A methionine stood apart at the binding site on ferrous iron transport protein A from Eubacteriales: it was the only residue there to sit in a helix, with the rest spread over strands and loops. The binder facing this site was a nanobody.

Target sequence: MLPLSMANAGEKLMVSRIGGSPETKKHLEDLGLVPGTEVRVVSAPGNGNLIIKVKDSTLAVTSKMAEKIFVTL

Starting nanobody: EVQLVESGGGVVQPGGSLRLSCAASGFAIERGVLYWYRQAAGIERELIAAINSFGAIYYVDSVKGRFTISRDNSENTMYLQMNSLRAEDTGLYYCATRIIRGGGDNTVYWGQGTLVTVSS

Backbone model:
Amino acid sequence: MLPLSMANAGEKLMVSRIGGSPETKKHLEDLGLVPGTEVRVVSAPGNGNLIIKVKDSTLAVTSKMAEKIFVTL
Amino acid sequence: EVQLVESGGGVVQPGGSLRLSCAASGFAIERGVLYWYRQAAGIERELIAAINSFGAIYYVDSVKGRFTISRDNSENTMYLQMNSLRAEDTGLYYCATRIIRGGGDNTVYWGQGTLVTVSS
Repeated sequence: MLPLSMANAGEKLMVSRIGGSPETKKHLEDLGLVPGTEVRVVSAPGNGNLIIKVKDSTLAVTSKMAEKIFVTL
Repeated sequence: EVQLVESGGGVVQPGGSLRLSCAASGFAIERGVLYWYRQAAGIERELIAAINSFGAIYYVDSVKGRFTISRDNSENTMYLQMNSLRAEDTGLYYCATRIIRGGGDNTVYWGQGTLVTVSS
């Protein structure tokens, strides 16, 4: 498993696990970041912050949050 | 054609060091995310280290502080410096990359693997 903060723009990845505090996990899962969900990286400016697409939503995630989202290739 | 070729594996005593190489062709290594995986007998491949196109590096806890991933863009080669080797580091070591092509195509490419054996 790889933290989402490592991803480059254009990648498609599958959420495997959400880490962090229970509050962080619930927040990310409420946004649709649950295991088995595809994430497409729209923008990755290089500081670990990302703009991602999840289902029909486009989300901005900080590097700190992206480090808690574990993905598989 | 994209190709990855690992080398540098061998037999080493506990506490020893090895440097693995992953020579790449058909793409520029600085454009993608590069991975090192290992596979012990009877176990699925596990990610151990990664470096992305911006130079950010990730290690799993079991190798952190002992292994160092790097790349040389002029030689189109990624490296894994393995220090303080332990018996549990024994396995086949693979490099891999994800190539992002126009139209959102994400293909993962694997090398053939290089064997590392840590035994006295």

All structures were computed rather than measured, as was every judgment of whether a substitution raised, lowered or preserved binding. Numbering is sequential along each chain and follows no antibody scheme.

In the starting model, the nanobody's CDR2 met that methionine, M6, and nearby target loops. CDR1 lay against target L2, N8 and L73, while CDR3 ran along the target strand from G10 to K12 and also reached L73. Each candidate was made from, and compared with, the working design, meaning the best nanobody so far.

The first candidate combined R31Y and Y35G in CDR1 and was predicted to be a worse binder than the starting design. R31 had only grazed target N8, whereas Y35 had rested against target L2 and L73. Glycine would strip that cover from the leucines, a plausible cost, but no reliable complex emerged and neither substitution was tried alone.

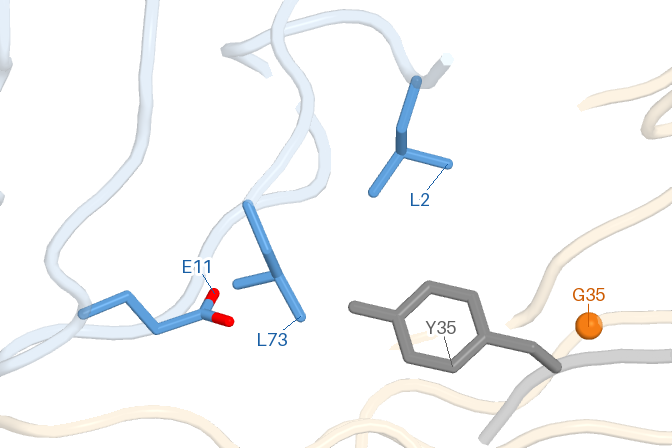
Y35G is shown with target L2, E11 and L73, the old side chain in gray, the new in orange and the target residues in blue. Throughout, dashed lines are the polar contacts of just the one model drawn; the text counts only contacts that most of the models share.

F54L with A56I, both in CDR2, weakened predicted binding. The F54 ring had lain on target P45 and G46, and A56 had just brushed target M6. Proline and glycine offer a shallow surface that suits a flat ring, so leucine may have fitted less well, although the candidate's placement was too uncertain to tell the two effects apart.

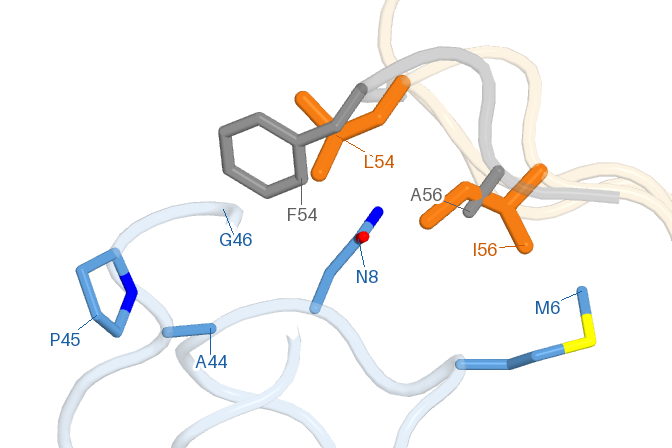
F54L and A56I are shown with target M6, N8, A44, P45 and G46.

For S53N in CDR2, the computed verdict was strongly unfavorable. Serine had formed a hydrogen bond to target N8, and with asparagine the nanobody could not be placed with confidence. Asparagine also makes hydrogen bonds, so polarity alone was evidently not enough; the short reach of the serine hydroxyl probably mattered.

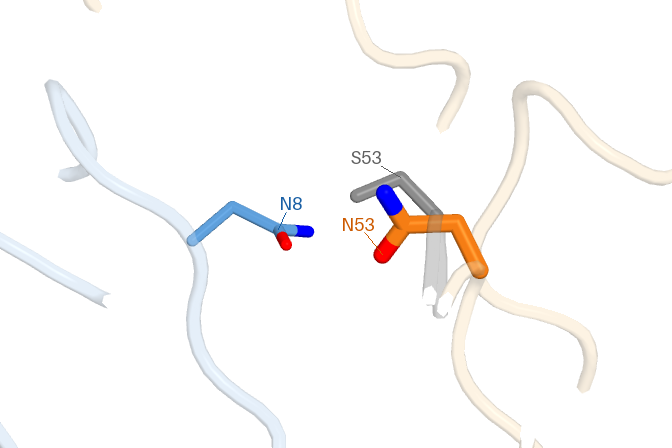
S53N is shown beside target N8.

With S53D and V108L built in, the nanobody was predicted to be a much looser partner. These substitutions altered both the serine bonded to target N8 and the CDR3 valine touching target L73, and left no dependable model. The result fitted a need for serine at position 53, though the larger leucine could also have contributed.

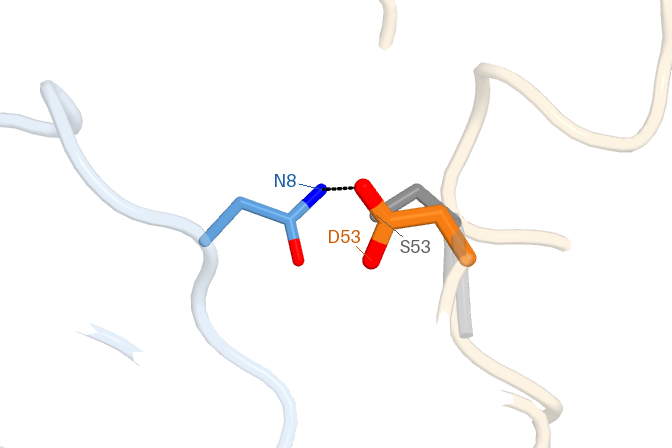
S53D is shown beside target N8.

The N52I candidate was modelled as a far worse binder than the working design. N52, in CDR2, had both leaned on target M6 and hydrogen-bonded to its backbone. No convincing arrangement was found for isoleucine, whose side chain cannot make that bond and may have left a polar backbone group without a partner.

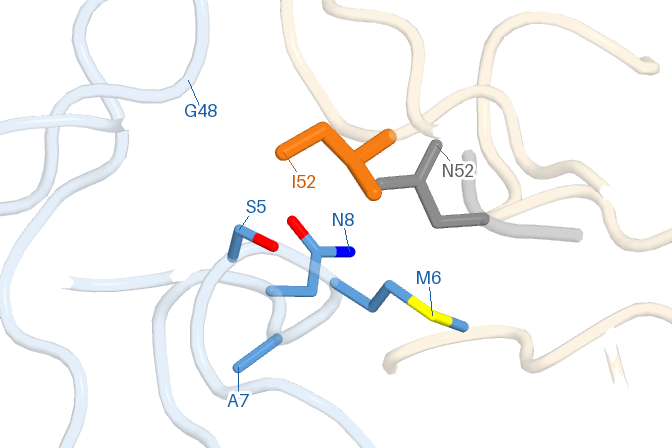
N52I is shown with target S5, M6, A7, N8 and G48.

I51R, also in CDR2, weakened binding in the prediction. I51 had made only marginal contact with target M6, and the candidate had no trustworthy pose, so the contacts did not explain the loss. This position commonly faces a nanobody's core, where a charge might disturb the support for the loop.

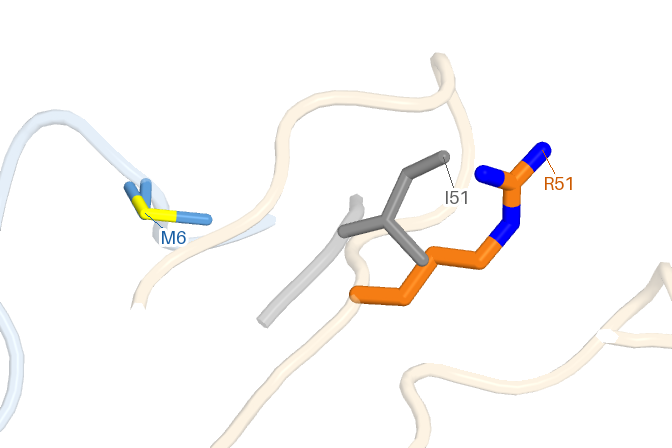
I51R is shown near target M6.

For N106Q in CDR3, the predicted verdict was neutral. Asparagine had hydrogen-bonded to the backbone of target G10 and K12. The longer glutamine gave up the bond to G10 but still bonded to and rested against K12, which apparently sufficed. The starting nanobody remained the working design.

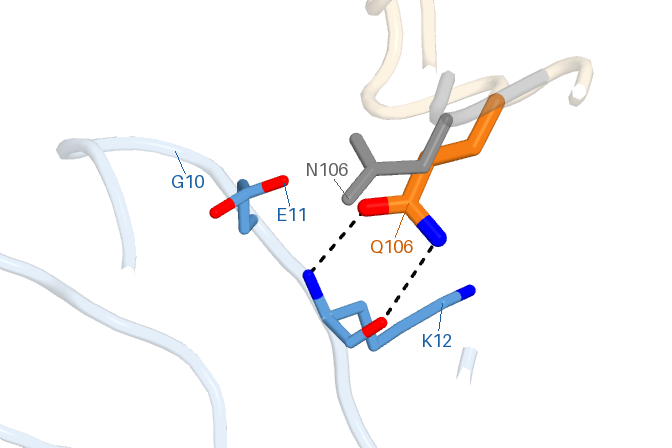
N106Q is shown with target G10, E11 and K12.

Given Y58H in CDR2, the nanobody was predicted to be a tighter partner. Tyrosine had covered target L2, P3 and M6. Histidine let go of L2, kept P3 and M6, and added a hydrogen bond to the backbone of target M1. A smaller ring with polar nitrogens seemed well suited to this end of the target chain, and Y58H entered the working design.

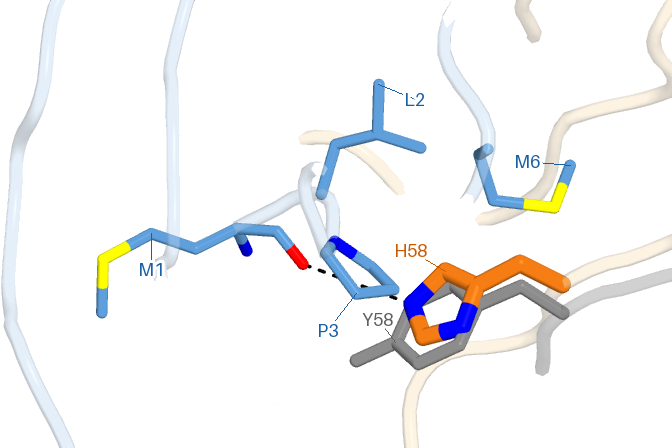
Y58H is shown with target M1, L2, P3 and M6.

The candidate pairing V33S in CDR1 with A56N in CDR2 was computed to be a better binder. V33 had simply pressed against target N8, whereas serine hydrogen-bonded to it. A56 had scarcely reached target M6, whereas asparagine bonded to the backbone of target G46. Each supplied a partner for a polar group, so either or both could have produced the gain. Both were carried forward.

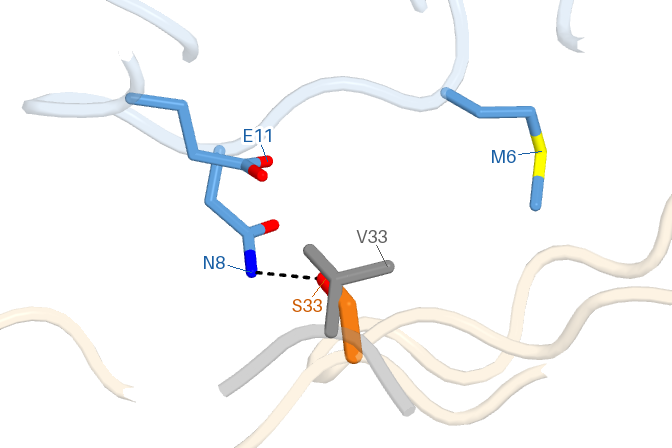
V33S is shown with target M6, N8 and E11.

N106T weakened modelled binding. Threonine still touched target E11 but lost the backbone bonds to G10 and K12, along with the packing against K12. Since glutamine had been tolerated, the likely requirement was an amide long enough to reach the backbone of the target strand.

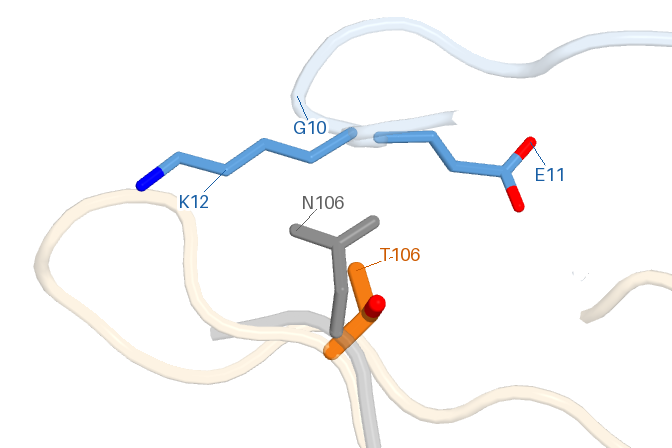
N106T is shown with target G10, E11 and K12.

For R98Y with I100R in CDR3, the computed verdict was unfavorable. Tyrosine preserved R98's contacts with target E11 and L73 and its bond to the K12 backbone, but not its salt bridge to E11. R100 stayed on target G10 and bonded to the A9 backbone, while leaving E11. Nanobody N106 also lost its hold on target E11 and K12, suggesting that the bulky pair had displaced another part of the loop.

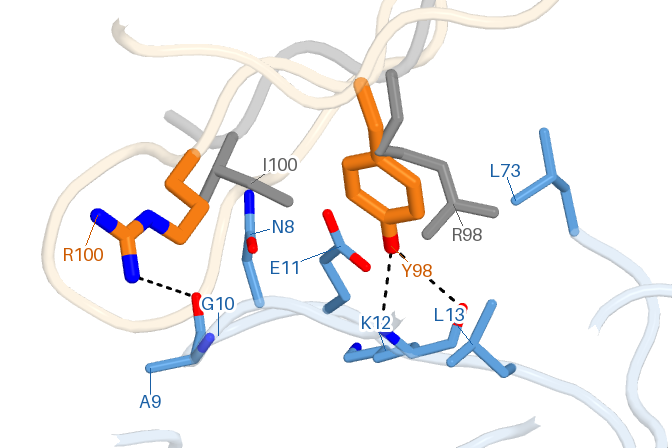
R98Y and I100R are shown with target residues N8 through L13 and L73.

With N52T and S53Q introduced, the nanobody was expected to be a far looser partner. The original residues had bonded to the target's M6 backbone and to N8, respectively, and their replacements yielded no credible complex. Both new side chains were polar, which again suggested that this stretch of CDR2 depended on exact length and shape.

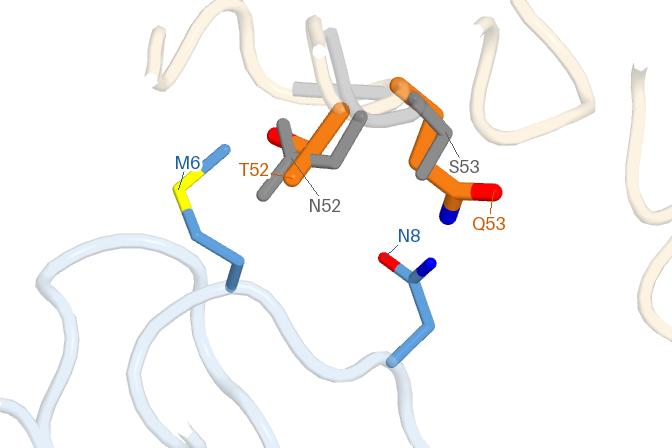
N52T and S53Q are shown with target M6 and N8.

The candidate carrying R98L and I100V was predicted to be a far better binder, and it became the working design. L98 lay against target E11 without the arginine's salt bridge, its bond to the K12 backbone or its contact with L73. V100 touched target G10 and E11, as isoleucine had. The contacts alone therefore did not explain so large a gain. Compact aliphatic side chains may have let CDR3 settle more easily on the strand, but neither substitution could be credited separately.

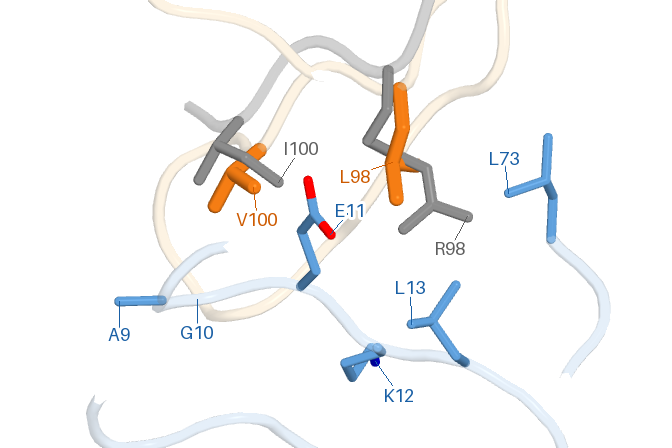
R98L and I100V are shown with target residues A9 through L13 and L73.

L98E with V100Q sharply weakened predicted binding. Both outgoing side chains had rested on target E11, with V100 also on G10, and the candidate's position on the target was unresolved. Glutamate at 98 would bring like charges together, while glutamine at 100 would add length and polarity; either could have been costly.

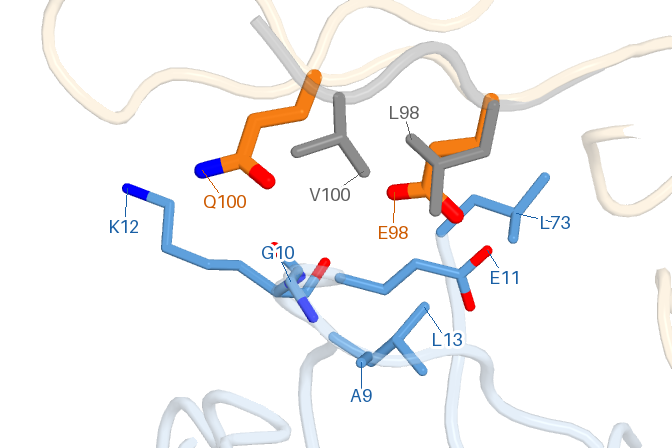
L98E and V100Q are laid onto the earlier design's pose, with target residues A9 through L13 and L73.

For F54S with V100Y, the modelled verdict was strongly unfavorable. F54 had by now spanned target A44, P45 and G46, whereas serine made no lasting contact. Y100 kept target G10 but lost E11. Uncovering the target loop and crowding the strand were both reasonable explanations, and the pairing did not distinguish them.

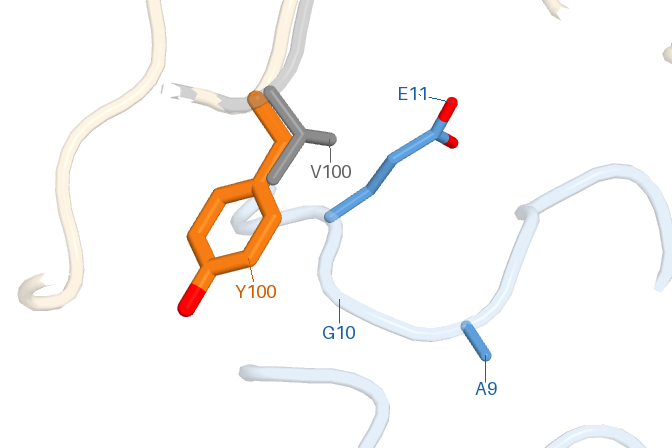
V100Y is shown with target A9, G10 and E11.

With H58V, the nanobody became a looser partner in the prediction. Valine retained the packing against target P3 and M6 but could not hydrogen-bond to the M1 backbone. Tyrosine had also lacked that bond, which supported the inference that it underlay histidine's advantage.

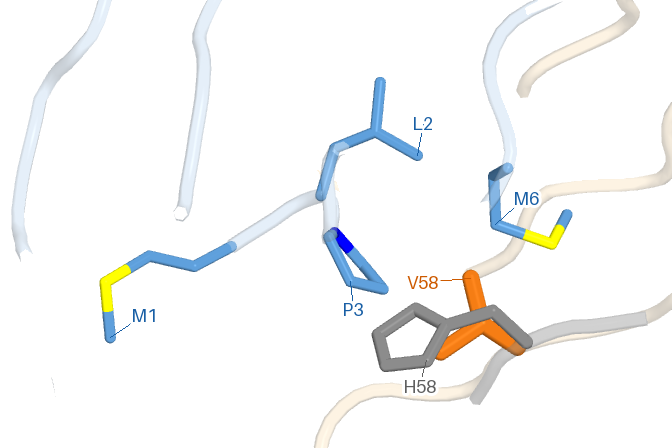
H58V is shown with target M1, L2, P3 and M6.

The F54Y candidate was computed to bind about as well as the working design. Its ring stayed on target P45 and G46, while a backbone hydrogen bond replaced the packing at A44, and nanobody framework residue L47 gained contact with target M1. The aromatic face seemed to be what counted, since the new bond brought no clear benefit. F54 was retained.

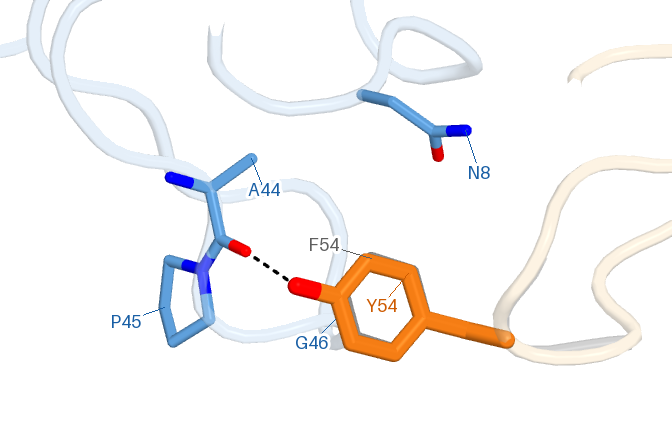
F54Y is shown with target N8, A44, P45 and G46.

N106Q combined with V108W greatly weakened predicted binding. Q106 held target K12 but lost G10 and E11, and W108 remained on target L73. Elsewhere, nanobody S33 lost a hydrogen bond to target E11, Y35 left target L2, and framework Y37 left target L73, although H58 and L98 picked up target L2 and L73, respectively. Because N106Q had been neutral in an earlier design, the bulk of tryptophan was the likelier cause of this rearrangement, though it was never tested alone.

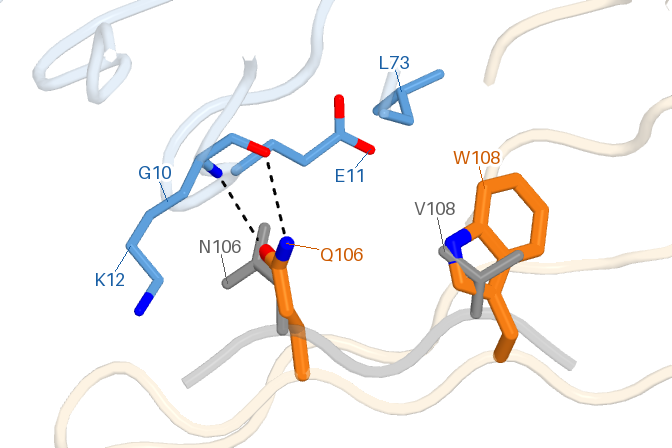
N106Q and V108W are shown with target G10, E11, K12 and L73.

For Y35M in CDR1, the predicted verdict was strongly unfavorable. Tyrosine had bridged target L2 and L73, but methionine reached only L73, and nanobody H58 lost its bond to the target M1 backbone. The broad, rigid ring probably helped seat the start of the target chain in a way that a flexible side chain could not.

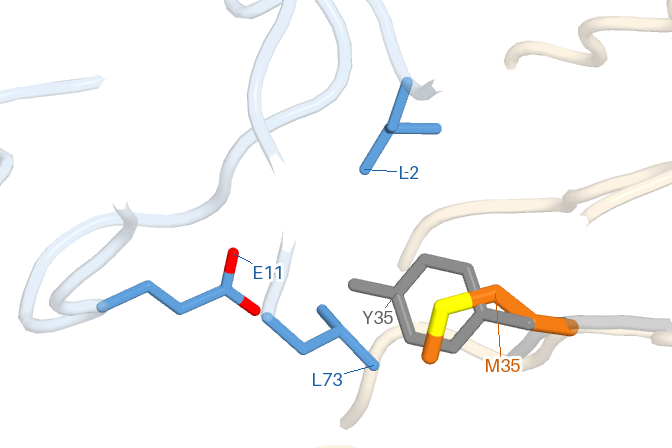
Y35M is shown with target L2, E11 and L73.

The best design overall carried V33S, A56N, Y58H, R98L and I100V. It was predicted to bind far better than the starting nanobody, and its interface was modelled with confidence.

Final nanobody: EVQLVESGGGVVQPGGSLRLSCAASGFAIERGSLYWYRQAAGIERELIAAINSFGNIHYVDSVKGRFTISRDNSENTMYLQMNSLRAEDTGLYYCATLIVRGGGDNTVYWGQGTLVTVSS

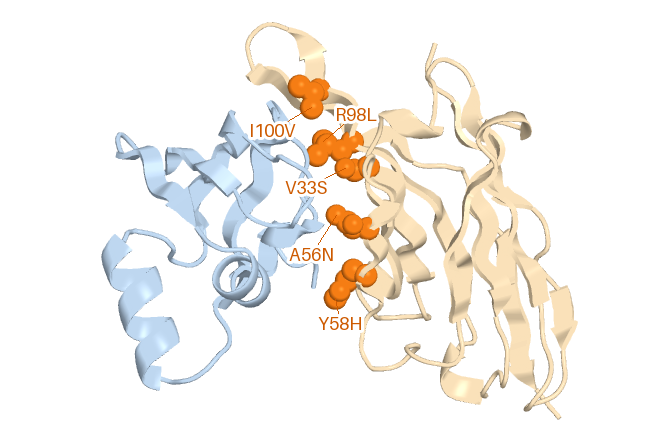
The whole final complex is shown with the target in pale blue, the nanobody in pale orange and the side chains that differ from the start as orange spheres.

Against this target, the predictions favored precisely placed polar side chains, many of them bonded to backbone. These were N52 at target M6, N56 at target G46, H58 at target M1, and the serines S33 and S53 at target N8. Position 106 called for an amide that reached the target K12 backbone.

Around those bonds, the predictions favored aromatic rings, with Y35 across target L2 and L73 and phenylalanine or tyrosine at 54 over target P45 and G46. CDR3 did best with compact aliphatic residues: L98 and V100 together beside target E11, where a salt bridge was dispensable, and V108 against target L73. The changes to avoid were replacing N52 or S53, even with polar relatives, removing the rings at 35 or 54, and placing arginine at 51. On the less certain evidence of paired substitutions, the predictions also disfavored an acid at 98 and larger side chains at 100 or 108.